# Reshaping a nanobody's interface with a phage tail protein

The target is a phage tail protein from Bradyrhizobium: MPVGEYVSPDGRLKFLVTCPDGDWTVGFDGFPWHTHGSILAELSGQDEISAVERFLADLIGNVSVIALTRISGELTSVWVTDDPQGALRDCRKYGQDDETVEFRLWNGTRVDI

The starting binder is a nanobody of 122 residues: EVQLVESGGGLVQPGRSLTLSCAASGFTASKNIMGWYRQAPGKQRELVAAILGGITYYADSVKGRFTISRDNAKNSIYLQMNSLRPEDTALYYCALDSSAAINDDYRGAKYWGQGTQVTVSS

The predicted pose of the binder on its target:
Amino acid sequence: MPVGEYVSPDGRLKFLVTCPDGDWTVGFDGFPWHTHGSILAELSGQDEISAVERFLADLIGNVSVIALTRISGELTSVWVTDDPQGALRDCRKYGQDDETVEFRLWNGTRVDI
Amino acid sequence: EVQLVESGGGLVQPGRSLTLSCAASGFTASKNIMGWYRQAPGKQRELVAAILGGITYYADSVKGRFTISRDNAKNSIYLQMNSLRPEDTALYYCALDSSAAINDDYRGAKYWGQGTQVTVSS
């Protein structure tokens, strides 16, 4: 599993895979959301490297749903959701008045909820 | 039915300690990401600490002062809060997070308790 940067086909998103001090850490460049190989491994029952590789493959293979949160039109969060309907509900319930969420695949395809 | 019940909040002086407890039912706490979140007046809920198995994560503002832990026999998680500061004043929530990830705020958490108030004041 190479440490590296992965840029979406439309150039709008960059996903980072890092391993500082042996701690596999993955997330979108410029945004606070992230996860760890240890979390992915514990949840999947795989070893850390295999869990990270599977997560990345699902992301770049357009299986994972990416959520994009905007406040006043400005992109403030990018994250992977396993429950887009719940994410939309939570945005309406807990978000700011001008906060919105949209969903897409890695290749840029819009996901309608 | 999933239920989360927080307890242990109160009024304390700066520099003192509190332990918060969260009793979980309707699911196995040790097999899910669980966390403590807090909400101060006029602010969004923010992550304080999270736990999955033996793995823990902390917000920068509480590192070294707060410790999250789990008791599998009681299906419960705890937050030991040491060296409390006035800025720790908030309503503290226990939450079940199903997103397989670390979020700074409400995103990813699905089930919430009612909250327990912590007030740190001279």

Numbering runs sequentially along each chain and follows no antibody scheme. All structures and binding outcomes here are computed, and none has been measured.

The target site combines aromatic and aliphatic residues, including Trp33, Ile39, Leu43, Trp79 and Tyr94, with acidic ones such as Glu42, Asp90 and Glu99. The nanobody's CDR2 rests against the target helix carrying Ile39, while CDR3 reaches across the target's Trp33 loop to Trp79 and Glu99. Each mutant is compared with its parent, the best design up to that point.

## 1. Y106F

Swapping in Y106F is predicted to leave the nanobody a weaker binder. In CDR3, Tyr106 lies against target Asp90, Cys91, Tyr94 and Gly95 and hydrogen-bonds to target Glu99. Phenylalanine keeps the ring but lacks the hydroxyl, which suggests that this bond matters. The mutant cannot be placed reliably on the target, so its contacts are unknown.

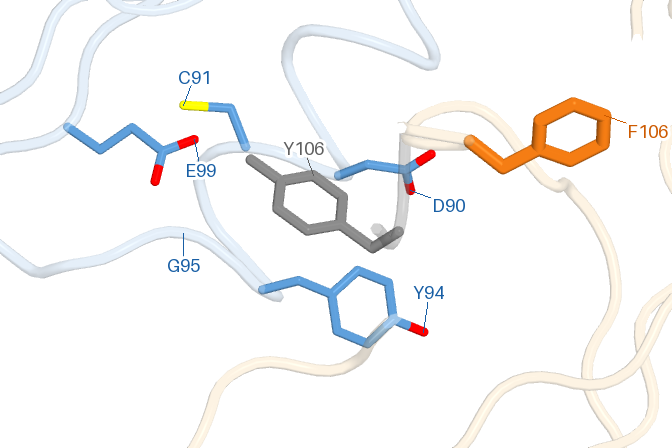
Y106F is overlaid on the parent's pose, with the old side chain gray, the new one orange, and target Asp90, Cys91, Tyr94, Gly95 and Glu99 blue. In every panel, a dashed line is a polar contact in that particular model; only those that persist from model to model count as bonds in the text.

## 2. R107E

Predicted binding strength for R107E is lower than for the parent. Arg107 in CDR3 rests on target Trp79 and forms a salt bridge with target Glu99. No dependable pose emerges for the mutant, but reversing the charge plausibly turns that attraction into repulsion.

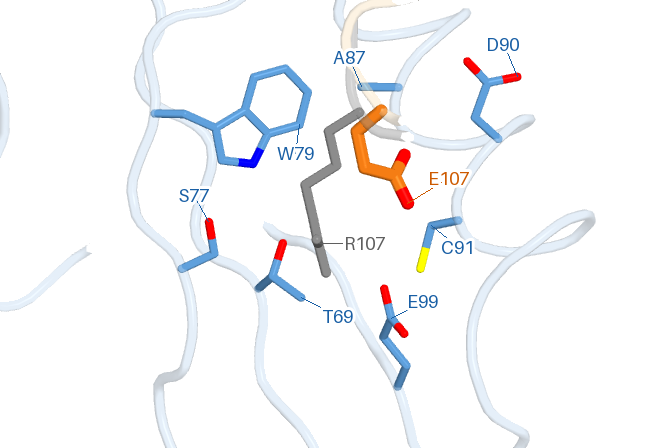
R107E is overlaid on the parent's pose among target residues including Trp79, Asp90 and Glu99.

## 3. A100R

For A100R, the computed binding verdict is strongly favorable. Ala100 in CDR3 offers only a backbone hydrogen bond to target Thr35. Arginine keeps it, lays its long side chain against target Leu40, Leu43 and Phe55, and forms a salt bridge with target Asp82. Its hydrocarbon stem and charged tip appear well matched to this mixed surface.

Nearby, binder Ser98 gains a backbone hydrogen bond with target Asp82, and binder Ser99 gains a hydrogen bond to target Trp33. Binder Ile102 loses its backbone bond with target His34, and binder Tyr106 its contact with target Cys91. A100R becomes the parent.

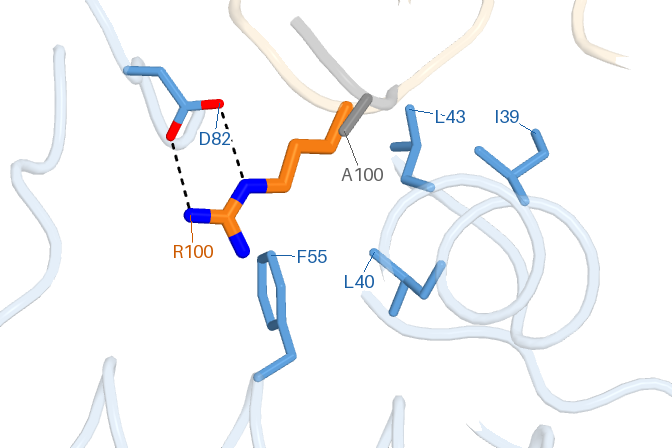
A100R is shown with target Ile39, Leu40, Leu43, Phe55 and Asp82.

## 4. S98D

The prediction for S98D is a severely impaired binder. Ser98 in CDR3 pairs backbone to backbone with target Asp82. Aspartate loses that bond and brings a negative charge close to target Asp83, so repulsion is a likely cause. CDR2 contacts also shift, and binder Arg100 loses touch with target Leu40.

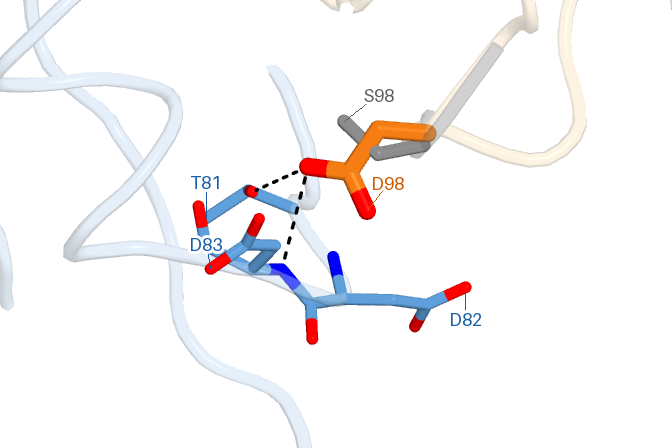
S98D appears beside target Thr81, Asp82 and Asp83.

## 5. S99L

If S99L is introduced, binding is expected to weaken greatly. Ser99 in CDR3 sits against target Trp33 and Trp79 and hydrogen-bonds to the former. Leucine retains only the Trp79 contact, and the neighboring backbone bond to target Asp82 also disappears. A small polar side chain seems to fit here better than a larger hydrophobic one.

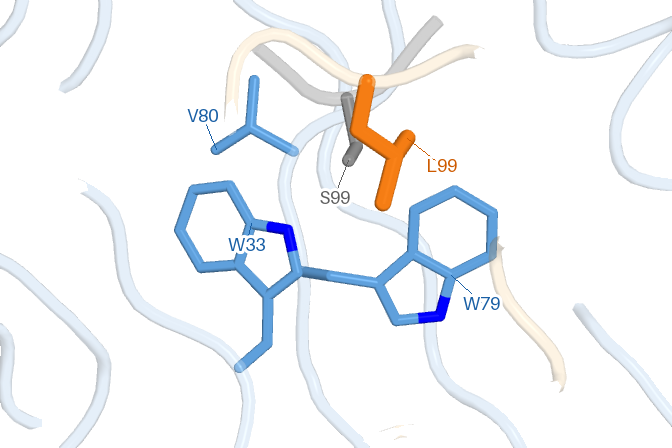
S99L is shown with target Trp33, Trp79 and Val80.

## 6. G53K

Swapping in G53K gives a weaker predicted binder. Gly53 in CDR2 only grazes target Glu42, whereas lysine packs against it and forms a salt bridge. These contacts do not explain the loss, and they show that a new charge pair need not bring a gain.

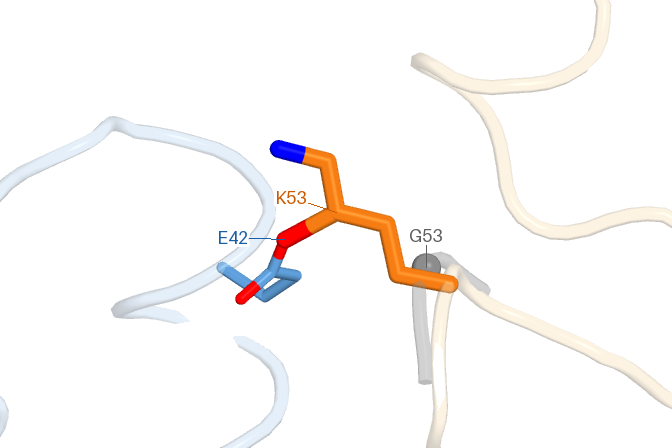
G53K appears beside target Glu42.

## 7. G108E

Modelled binding strength for G108E is far below the parent's. Gly108 in CDR3 makes only glancing contact with target Trp79, and the mutant has no trustworthy pose. There may be little room for a side chain, or the loop may need a backbone shape that glycine adopts easily.

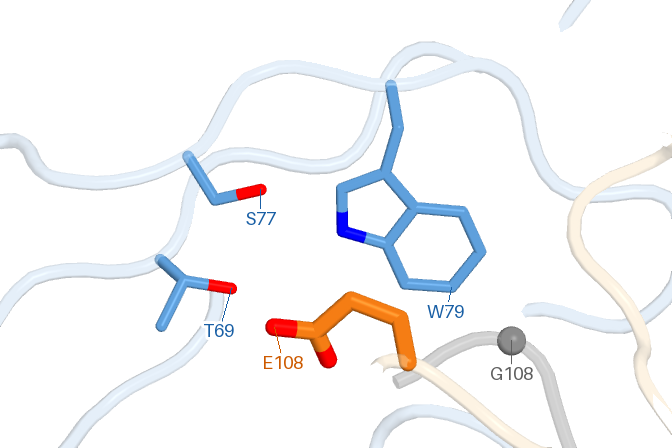
G108E is shown with target Thr69, Ser77 and Trp79.

## 8. G108R

For G108R, the predicted binding verdict is strongly unfavorable. Replacing the glycine beside target Trp79 again leaves the binding pose uncertain. Since both charges fare badly, size or backbone geometry is a likelier cause than the sign of the charge.

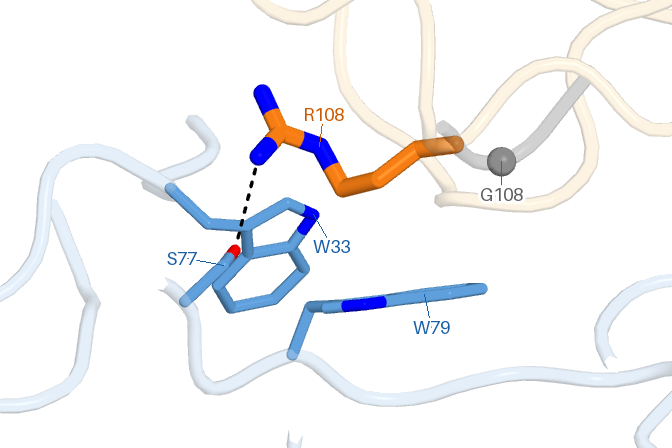
G108R is shown with target Trp33, Ser77 and Trp79.

## 9. K110D

K110D is computed to be a greatly impaired binder. Lys110 in CDR3 forms a salt bridge with target Asp83. The mutant's contacts cannot be read with confidence, but aspartate would bring a negative charge toward target Asp83 and Asp90, where it is probably repelled.

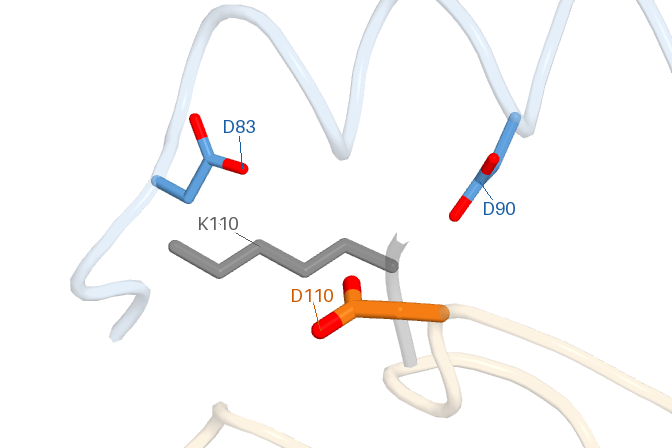
K110D appears with target Asp83 and Asp90.

## 10. Y106G

If Y106G is introduced, binding is predicted to weaken. The parent's Tyr106 touches target Gly95 and hydrogen-bonds to target Glu99, while glycine makes no lasting contact. Among other shifts, binder Ile33 gains contact with target Ile39 as binder Ile55 loses it. Both replacements tried at position 106 remove the hydroxyl, which supports a role for its hydrogen bond.

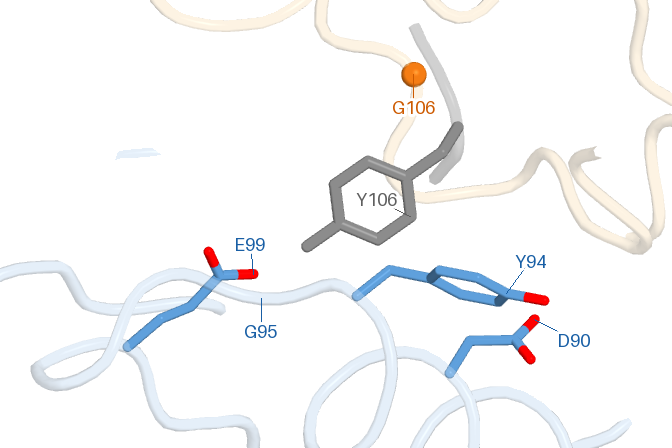
Y106G is shown with target Asp90, Tyr94, Gly95 and Glu99.

## 11. A101G

Swapping in A101G is expected to make the nanobody a stronger binder. Ala101 in CDR3 presses against target Trp33 and Thr35, whereas glycine only brushes that loop. Its neighbor Ile102, however, now packs against target His34 and recovers their backbone hydrogen bond. Ile33 in CDR1 also reaches target Ile39, although binder Arg100 gives up target Leu40.

Removing the methyl group may let the two backbones settle together more comfortably. A100R/A101G becomes the parent.

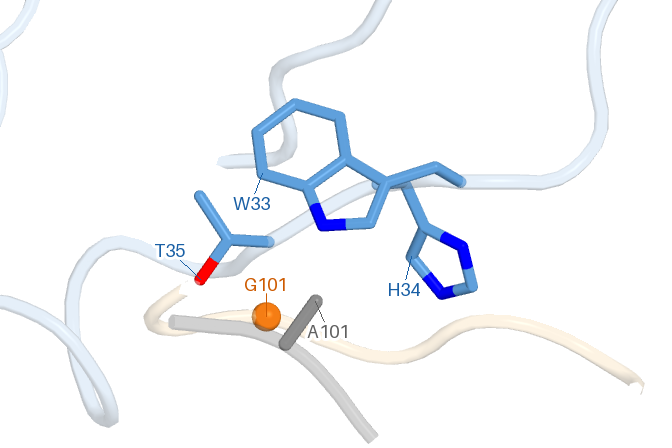
A101G appears beside target Trp33, His34 and Thr35.

## 12. D104L

Computed binding strength for D104L is lower than for the parent. Aspartate and leucine at this CDR3 position both rest on target Pro32, so the contacts offer no explanation for the difference.

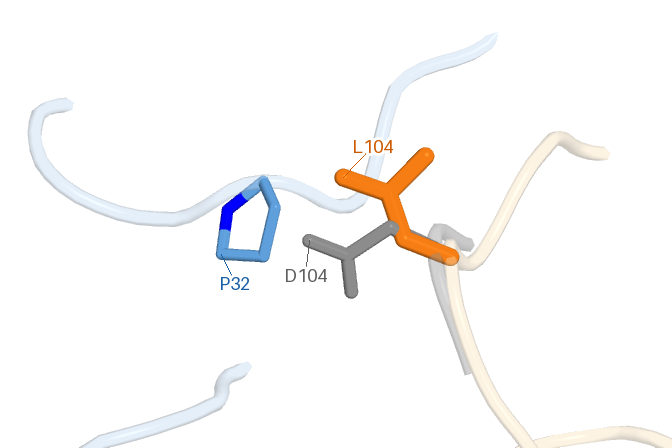
D104L is shown with target Pro32.

## 13. R107Y

For R107Y, the modelled binding verdict is strongly unfavorable. The parent's Arg107 lies against target Thr69 and Trp79 and pairs with target Glu99. Tyrosine holds no stable contact, and binder Tyr106 loses its packing against target Asp90 and Cys91. Together with R107E, this suggests that the position needs arginine's reach and positive charge.

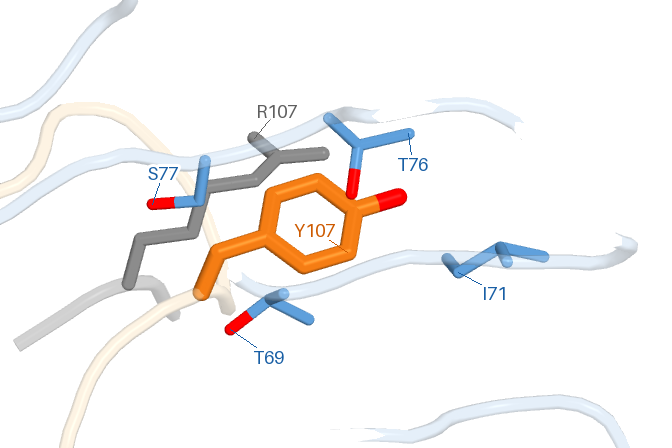
R107Y is shown with the parent overlaid on the mutant's pose, near target Thr69, Ile71, Thr76 and Ser77.

## 14. N103Y

The prediction for N103Y is a much poorer binder. Asn103 in CDR3 contacts target Trp33. Tyrosine keeps that contact and adds target Trp79, while binder Asp104 loses target Pro32. The larger ring may displace the loop, but the contacts alone do not account for so large a drop.

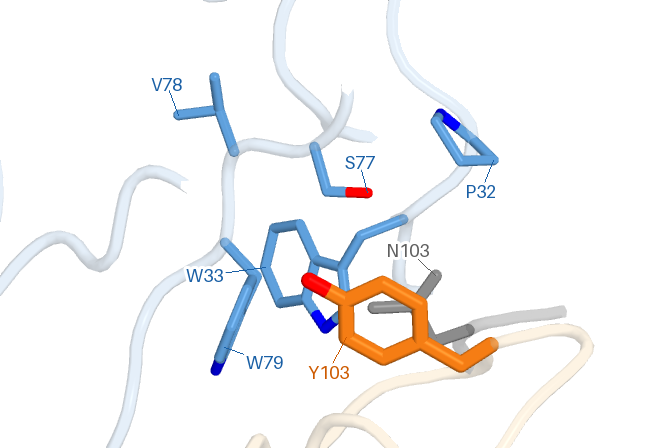
N103Y appears among target residues including Pro32, Trp33 and Trp79.

## 15. K110S

If K110S is introduced, binding is predicted to improve. The salt bridge from binder Lys110 to target Asp83 disappears, and serine only skims target Asp83, Arg89 and Asp90. Meanwhile, Trp112 in the binder's framework gains a hydrogen bond to target Asp90, perhaps because the smaller residue lets it approach.

The lysine's salt bridge thus looks dispensable, and K110D more likely suffers from its added negative charge. A100R/A101G/K110S becomes the parent.

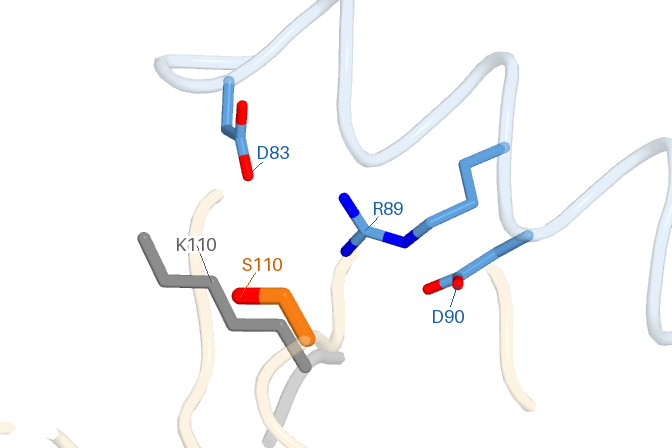
K110S is shown with target Asp83, Arg89 and Asp90.

## 16. S99F

Swapping in S99F is predicted to leave a far weaker binder. Phenylalanine contacts target Trp33 and Trp79 but cannot make serine's hydrogen bond to Trp33. Binder Ser110 gains a hydrogen bond to target Asp90, while binder Ile33 and Tyr106 lose packing. As with leucine, added bulk appears to be a poor trade for the hydroxyl.

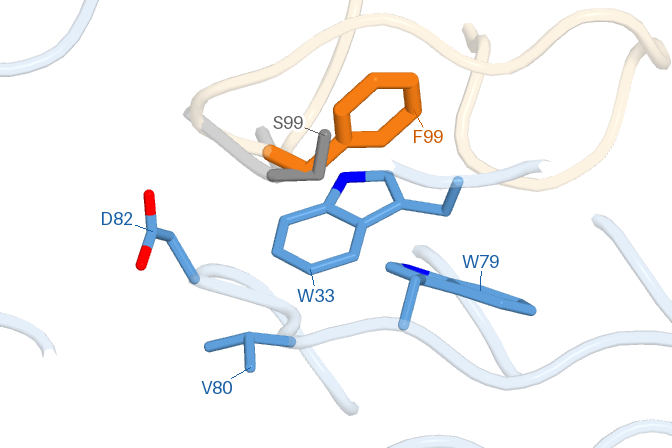
S99F is shown with target Trp33, Trp79, Val80 and Asp82.

## What the target wants from a binder

The best design is A100R/A101G/K110S, which has a confidently modelled interface and is predicted to bind far better than the start.

Its sequence is: EVQLVESGGGLVQPGRSLTLSCAASGFTASKNIMGWYRQAPGKQRELVAAILGGITYYADSVKGRFTISRDNAKNSIYLQMNSLRPEDTALYYCALDSSRGINDDYRGASYWGQGTQVTVSS

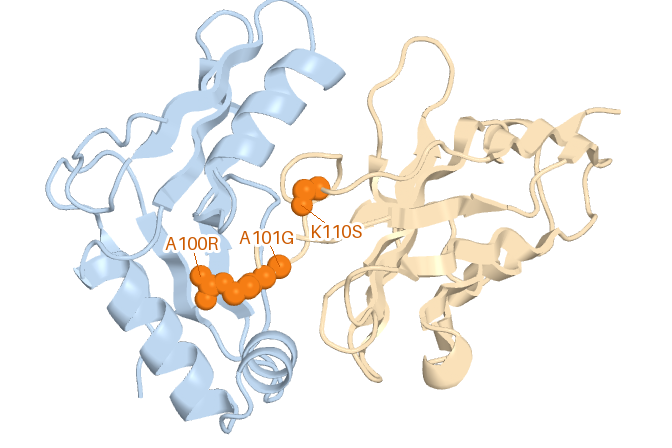
The final complex shows the target in pale blue and the binder in pale orange, with A100R/A101G/K110S marked by orange spheres.

The predictions favor an interface carried by CDR3. Binder Arg100 spans target Leu43 and Phe55 to reach Asp82, while binder Arg107 lies on target Trp79 and pairs with Glu99. Tyrosine is preferred at binder position 106, where it hydrogen-bonds to the same glutamate. Supporting contacts, untested by mutation, come from binder Ile33, Leu52 and Ile55 on the target's Ile39 helix, and from binder Arg45 and Trp112 on target Tyr94.

Around these anchors, the predictions favor small binder residues: serine at 98, 99 and 110, and glycine at 53, 101 and 108. They disfavor acidic side chains at binder positions 98, 107 and 110, which face target carboxylates. They also disfavor bulky replacements at 99, 103 and 108 near the target's tryptophans, as well as leucine at 104 and tyrosine at 107. The favored binder has long, positively charged side chains where they can both pack and pair, and enough room elsewhere for its backbone to hydrogen-bond with target His34 and Asp82.